Substitutions in an antibody Fv against a FeoC-like transcriptional regulator

The target is a FeoC-like transcriptional regulator from Vibrio.

Target sequence: MILSELKLYVETSGAATRAELAKHFRMSEDGVDAMMNVWVEKGKVTRCIDTNQHQKVTRVRYKLVEGLSIPLNVTV

Starting Fv, with each chain numbered sequentially: VH: EVQLQQSGAELVKPGSSVKISCKTSGDDFTNNPINWVKQSHGKSLEWIGNINLDEEYERYNQKFKGKATLTVDKSSSTAYIQLNSLTSEDSAVYYCARGGGFRGYIFPGSLGYWGQGTTLTVSS VL: DIVMTQSPASLSASVGDTVTITCRASEFINNFLTWYQQKQGGSPQLLVYAASNLEDAVPSRFSGSGSGTQFSLKINRLQPEDFGTYYCQHKYNGRAAFGGGTKLEIK

Computed backbone of the complex, before any changes:
């Protein structure tokens, strides 16, 4: 399943850019965000937003959650 | 067919720097990061890091931060590794490699395509 | 860092023999384990991925097995072209490690 394969890619690499995932799996960047939201909400993956000196978004990355992190989506 | 062609052997002096190239060609060369692997004579392989060709996003083995710098030239589909402050411990064969396999499915982290290797000799 | 321990370090066997090479991880790595073959003077070549899946065009006399921390590569009916060094490798969370290698010499 593509959803599990996206997580597997990030688990192996530690981090991947949205554009890298989109190209590898031949899907849109919006599609990557939609699928990875599942893993972000489960606390398995973190979405990182990179910006330039003008605070414009230059890159979206997905990182594997560190083993000691407490998922934020389980709190009130 | 995916091919990775590396630059030729290098003989350099301690304290200098060297830049090794890896030119990619073939049907599916932009979808996967270029990995760099060191093989010291009589020793095992060590993963140095990787870089994606389109975004120049680097990932490094902690052991090689400061020693290695990964770059790309997107227009020529070429990846580079620069090694700084060379010592005899840097003498090795350096490979570029990327993911992929014959079946079209690529298990992440497995390296299906390898360059021919570049021998670096650091000698006084 | 995860340490991959291969055994034996070297092995001599005759054509037609069956040999087994092992790889042990210092931590649980699930099936994130790859086997490579490197012939004399050549680059490593992918043999087995995800512990047990043969790369296309690899002869069926090769097989990988194991999960968790213990892994094996088995070669049935050893052929002269199987000379070389075999490496296991894991990669997880951006961390990669290779085993020390097993040199296979055929007599």

All structures and effects described here come from computational prediction, and none was measured.

1. The first mutant changes heavy arginine 59 to serine in CDR-H2. The arginine forms a salt bridge with target Glu20 and a hydrogen bond to the backbone of Ala15. The substitution is predicted to diminish binding sharply, and the starting design remains the running best. No reliable complex emerges, probably because serine is too short and lacks the charge to replace either contact.

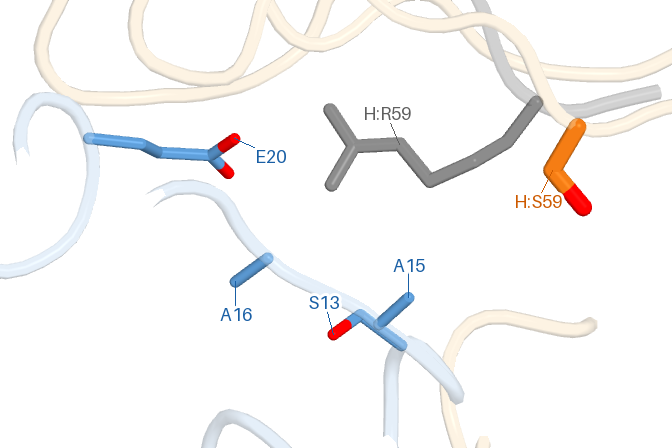
Heavy arginine 59 to serine, overlaid on the earlier pose near target Ala15 and Glu20, with the old side chain gray, the new one orange and target residues blue. Here and below, any dashes link polar atoms that lie close in one sampled model; only those that persist from model to model count as bonds in the text.

2. Heavy phenylalanine 107 to tyrosine is combined with light asparagine 30 to aspartate. The phenylalanine, in CDR-H3, rests on target Leu8, while the asparagine, in CDR-L1, has no lasting contact. Together they are expected to help, and this mutant becomes the running best. Heavy Tyr107 stays on Leu8, and light Asp30 grazes target Ile70 and Asn73. Heavy Pro108 leaves Leu8, but heavy Ile106 reaches target Glu5 and light Phe28 meets Ile70 and Pro71. The broader packing may explain the gain, which cannot be assigned to either substitution.

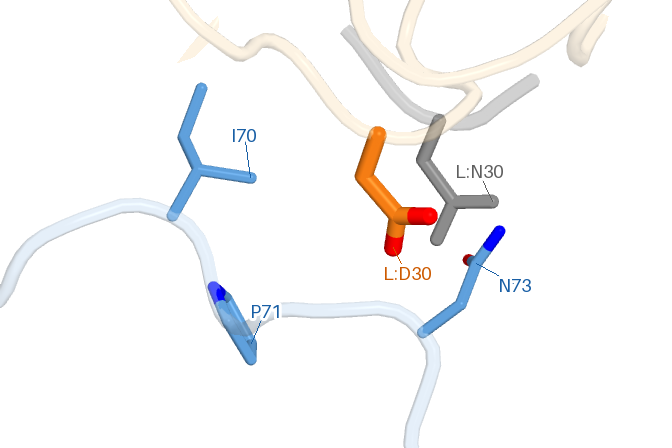
Light asparagine 30 to aspartate, beside target Ile70, Pro71 and Asn73.

3. This mutant carries heavy tyrosine 57 to lysine and light tyrosine 92 to arginine. The heavy tyrosine, in CDR-H2, lies against target Thr17, Arg59 and Arg61, and the light one, in CDR-L3, against Glu11, Leu64 and Ile70. Binding is predicted to be greatly diminished relative to the running best. The model cannot place the Fv with confidence. Losing two broad rings could account for this, as could putting a lysine beside two target arginines.

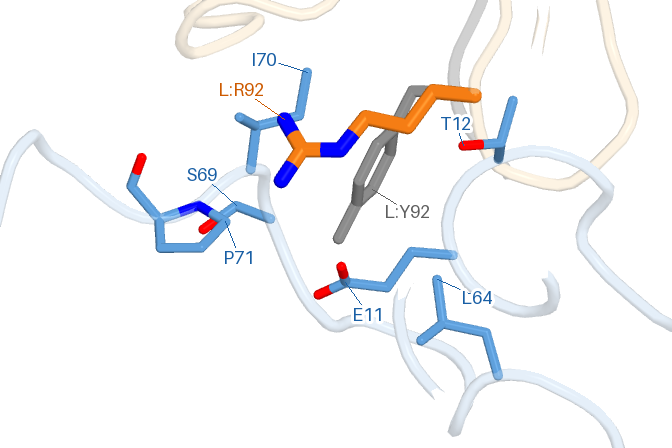
Light tyrosine 92 to arginine, overlaid on the earlier pose near target Glu11, Leu64 and Ile70.

4. Two neighbors in CDR-L3 change: light asparagine 93 to methionine and light glycine 94 to glutamate. Their backbones hydrogen-bond to those of target Glu11 and Thr12, respectively, and the asparagine also touches Leu64. The pair is expected to hurt badly and is discarded. No dependable pose is found. Backbone pairing needs a close approach and a particular loop shape, which either substitution might disturb.

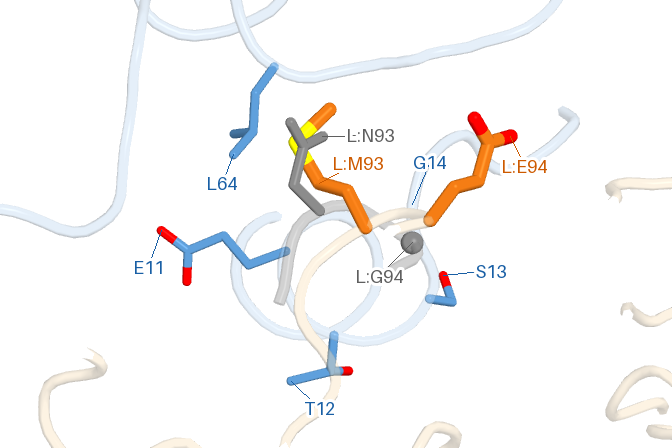
Light asparagine 93 to methionine and glycine 94 to glutamate, with target Glu11, Thr12 and Leu64.

5. Heavy asparagine 52 to aspartate alters a CDR-H2 residue that hydrogen-bonds to target Glu20. Although the shape hardly changes, it is predicted to diminish binding severely, so mutant 2 stands. The complex no longer has a well-defined arrangement, most likely because the new carboxylate repels Glu20.

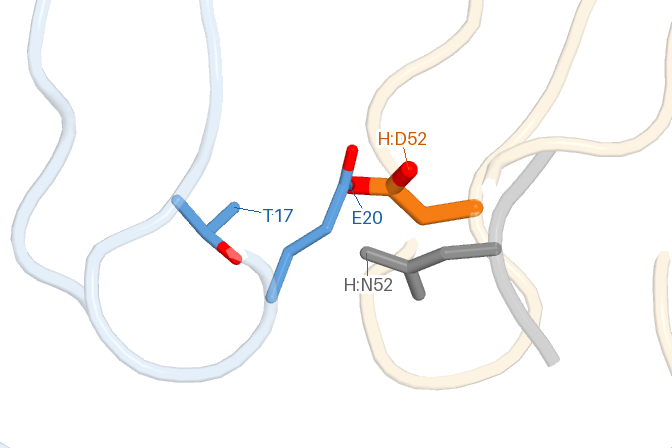
Heavy asparagine 52 to aspartate, overlaid on the earlier pose beside target Thr17 and Glu20.

6. Heavy tyrosine 57 to aspartate is paired with light tyrosine 92 to phenylalanine. The former tyrosine covers target Thr17, Arg59 and Arg61, and the latter Glu11, Leu64 and Ile70. This combination is expected to hurt greatly and is dropped. It yields no credible pose. As neither charge at heavy 57 has fared well, the ring itself may matter, but light 92 changes in both mutants and its hydroxyl could also contribute.

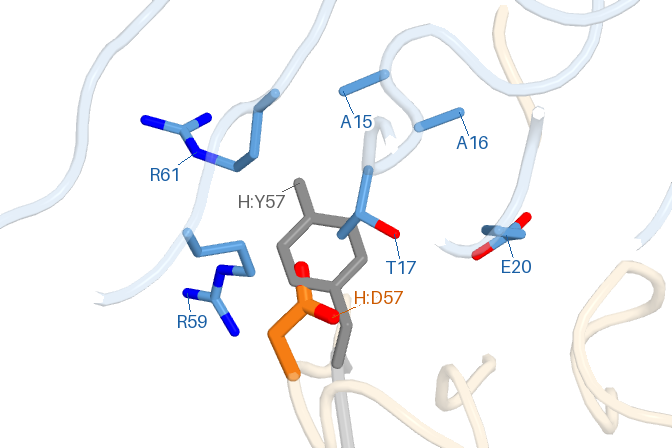
Heavy tyrosine 57 to aspartate, overlaid on the earlier pose near target Thr17, Arg59 and Arg61.

7. Here the substitutions are light aspartate 30 to serine and light glycine 94 to tyrosine. The aspartate only brushes target Ile70 and Asn73, whereas the glycine pairs with the backbone of Thr12. They are predicted to diminish binding, and neither is kept. Light Ser30 makes only glancing contacts, and light Tyr94 settles on target Gly14 without the backbone bond. Light Lys91 gains a bond to the Thr12 backbone, while light Phe28 loses target Pro71. The loop seems able to accommodate a ring, though perhaps at the cost of its original pairing.

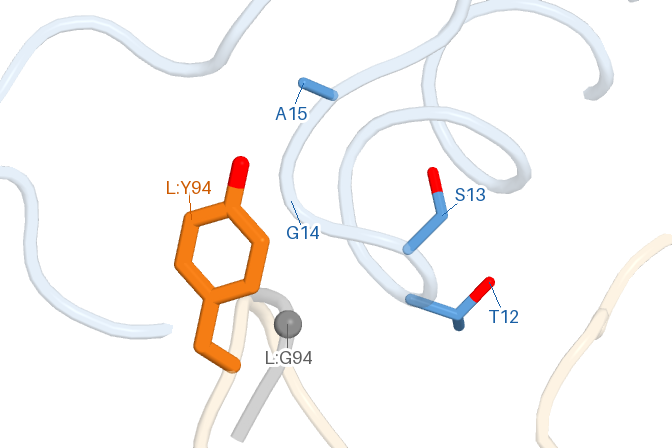
Light glycine 94 to tyrosine, with target Thr12, Ser13, Gly14 and Ala15.

8. Heavy asparagine 52 to leucine replaces the amide that hydrogen-bonds to target Glu20. Predicted binding is essentially unchanged, and mutant 2 remains the running best. The leucine packs against Glu20, and heavy Glu55 gains a salt bridge with target Arg59. The hydrogen bond therefore looks dispensable, which supports charge repulsion as the trouble with aspartate.

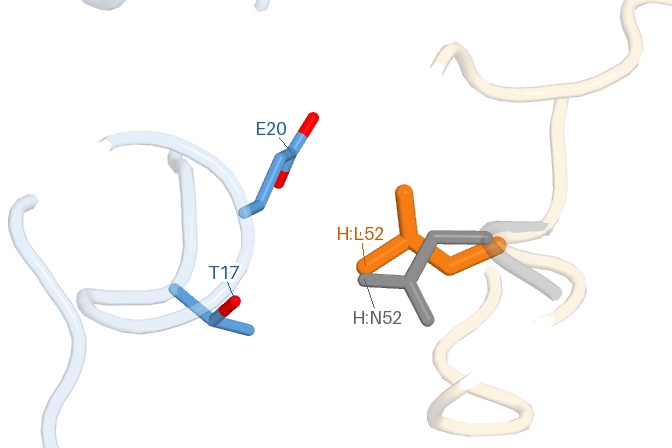
Heavy asparagine 52 to leucine, beside target Thr17 and Glu20.

9. Light glycine 94 to arginine is made alone, at the residue paired with the target Thr12 backbone. It is expected to hurt severely and is not retained. The Fv has no convincing placement. With mutants 4 and 7, this suggests that the loop needs glycine's small size or flexibility, and that charged side chains may fit especially poorly.

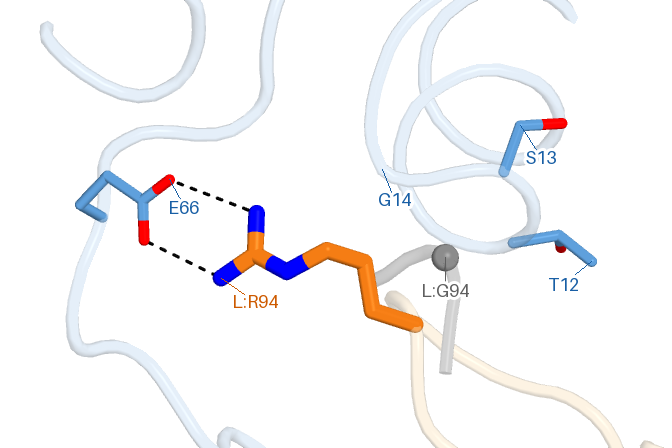
Light glycine 94 to arginine, with target Thr12, Ser13, Gly14 and Glu66.

10. Heavy isoleucine 106 to glycine accompanies light phenylalanine 32 to tyrosine. The isoleucine, in CDR-H3, touches target Glu5, and the phenylalanine, in CDR-L1, touches Leu8 and Ile70. This mutant is predicted to boost binding and becomes the running best. Light Tyr32 keeps Leu8 and hydrogen-bonds to target Glu11, while heavy Gly106 makes no stable contact. Heavy Thr30 gains a bond to target Lys23, heavy Phe102 meets Phe25, and heavy Pro108 returns to Leu8. The added hydroxyl, a more flexible CDR-H3 or both could be responsible.

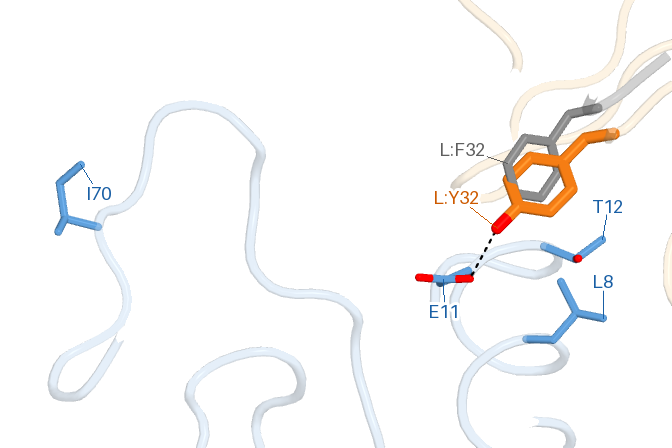
Light phenylalanine 32 to tyrosine, with target Leu8, Glu11, Thr12 and Ile70.

11. The next mutant has light tyrosine 32 to valine and light lysine 91 to leucine. The tyrosine engages target Leu8 and Glu11, and the lysine, in CDR-L3, just reaches Thr12. Compared with mutant 10, binding is predicted to be much diminished, and both are set aside. Light Leu91 packs on Thr12, but light Val32 scarcely meets Leu8 and loses the Glu11 bond. Some heavy-chain contacts with target Ala19, Glu20 and Lys23 also disappear. Valine may be too short to stand in for the ring, though the loss of lysine could contribute.

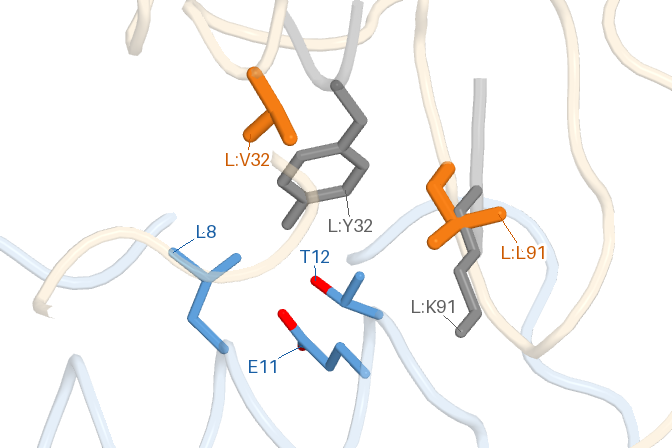
Light tyrosine 32 to valine and lysine 91 to leucine, with target Leu8, Glu11 and Thr12.

12. Heavy tyrosine 105 to proline is tested with light tyrosine 92 to glutamine. The heavy tyrosine, in CDR-H3, has no consistent target contact, and the light one rests on target Glu11 and Leu64. The two are expected to hurt considerably, leaving mutant 10 in place. Light Gln92 only skims Glu11 and Thr12, light Asn93 loses Leu64, and heavy Pro108 loses Leu8. Removing the ring at light 92 plausibly loosens this patch, but heavy Pro105, though also out of contact, could reshape its own loop.

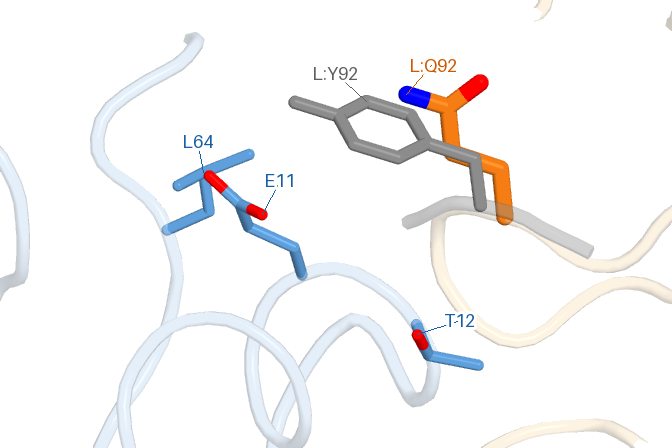
Light tyrosine 92 to glutamine, with target Glu11, Thr12 and Leu64.

13. Light aspartate 30 to asparagine restores the starting residue at a position that now has no steady contact. The reversion is predicted to boost binding and is carried forward as the running best. Light Asn30 hydrogen-bonds to the backbone of target Pro71, probably because its amide can donate to a carbonyl as a carboxylate cannot. This hints that heavy Tyr107 drove the gain in mutant 2, although the background has since changed.

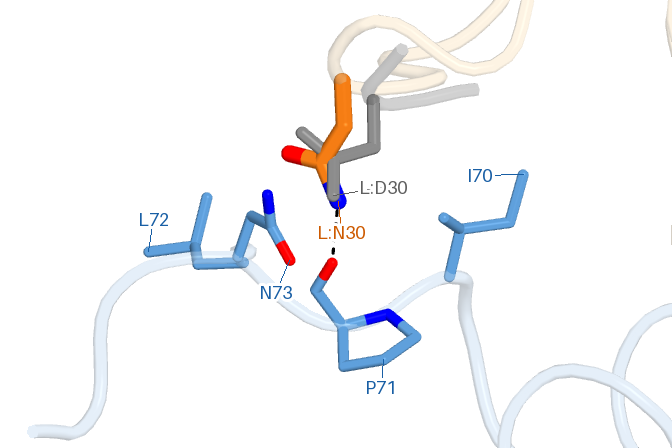
Light aspartate 30 to asparagine, beside target Ile70, Pro71, Leu72 and Asn73.

14. Heavy tyrosine 57 to tryptophan is joined by heavy arginine 59 to serine. The tyrosine lies on target Thr17, Arg59 and Arg61, and the arginine holds target Ala15 and Glu20. A steep drop in binding is predicted, so mutant 13 is retained. No trustworthy complex results. The serine alone had this effect in mutant 1, so little can be concluded about tryptophan except that it offers no rescue.

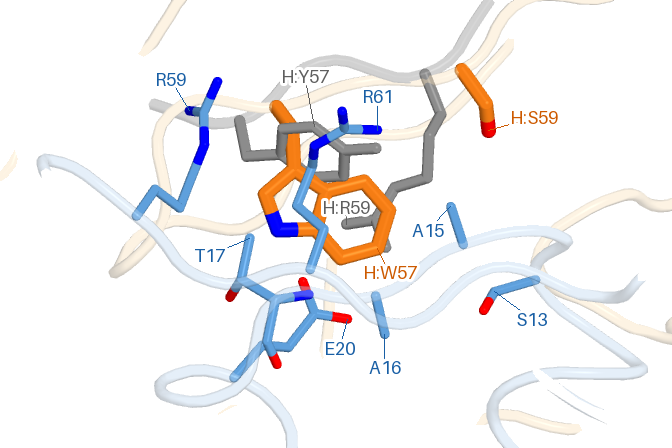
Heavy tyrosine 57 to tryptophan and arginine 59 to serine, overlaid on the earlier pose near target Ala15, Thr17, Glu20, Arg59 and Arg61.

15. This mutant combines heavy asparagine 32 to lysine with light tyrosine 32 to valine. The asparagine, in CDR-H1, hydrogen-bonds to target His24, and the tyrosine now contacts only Leu8. The pair is expected to hurt substantially and is not adopted. Heavy Lys32 preserves the His24 bond, but light Val32 falls out of contact. Heavy Tyr105 gains His24, while heavy Phe102 and Arg103 lose their packing on target Phe25 and Glu5, respectively. The valine shared with mutant 11 is the likelier cause, although it is never tested alone.

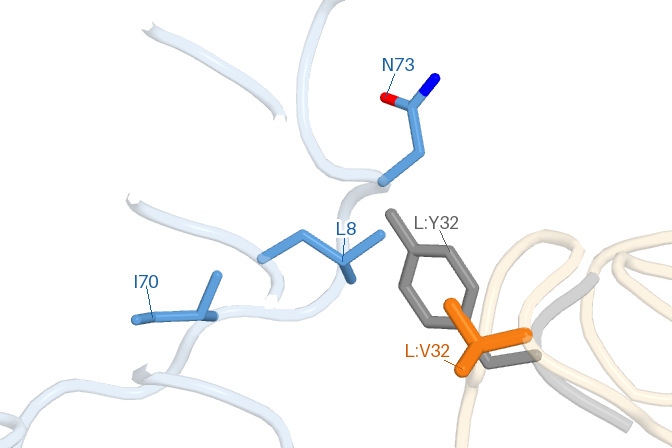
Light tyrosine 32 to valine, with target Leu8, Ile70 and Asn73.

The best design overall is mutant 13, which differs from the start by heavy isoleucine 106 to glycine, heavy phenylalanine 107 to tyrosine and light phenylalanine 32 to tyrosine. It is predicted to bind far better than the starting Fv, with moderate confidence in the modelled interface.

Final sequence: VH: EVQLQQSGAELVKPGSSVKISCKTSGDDFTNNPINWVKQSHGKSLEWIGNINLDEEYERYNQKFKGKATLTVDKSSSTAYIQLNSLTSEDSAVYYCARGGGFRGYGYPGSLGYWGQGTTLTVSS VL: DIVMTQSPASLSASVGDTVTITCRASEFINNYLTWYQQKQGGSPQLLVYAASNLEDAVPSRFSGSGSGTQFSLKINRLQPEDFGTYYCQHKYNGRAAFGGGTKLEIK

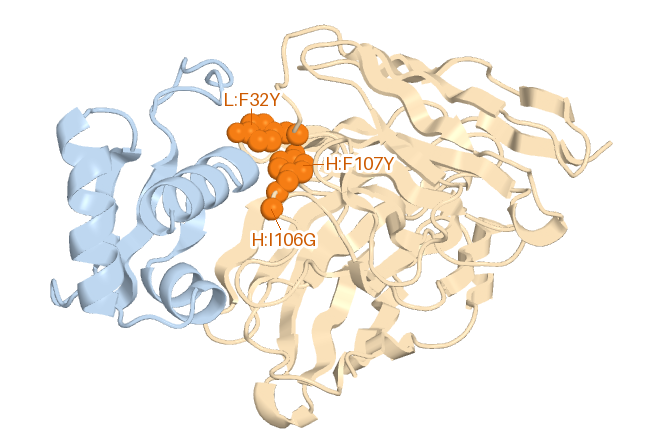
The whole final complex, with the target pale blue, the Fv pale orange and side chains that differ from the start as orange spheres.

Around target Glu20, the predictions favor arginine at heavy 59 and a neutral residue, asparagine or leucine, at heavy 52. Along the target helix bearing Leu8 and Thr12, they favor rings at light 32 and heavy 107, both tyrosine in the best design, and glycine at light 94 for backbone pairing. Asparagine at light 30 suits the target Pro71 backbone. Glycine at heavy 106 belongs to the favored combination, though its own contribution is unresolved. Tyrosines at heavy 57, over target Thr17, Arg59 and Arg61, and at light 92, over Glu11 and Leu64, appear worth keeping, on evidence from double mutants only. The predictions argue against a negative charge at heavy 52, serine at heavy 59, a large or charged side chain at light 94, and trading the interface rings for short or charged residues.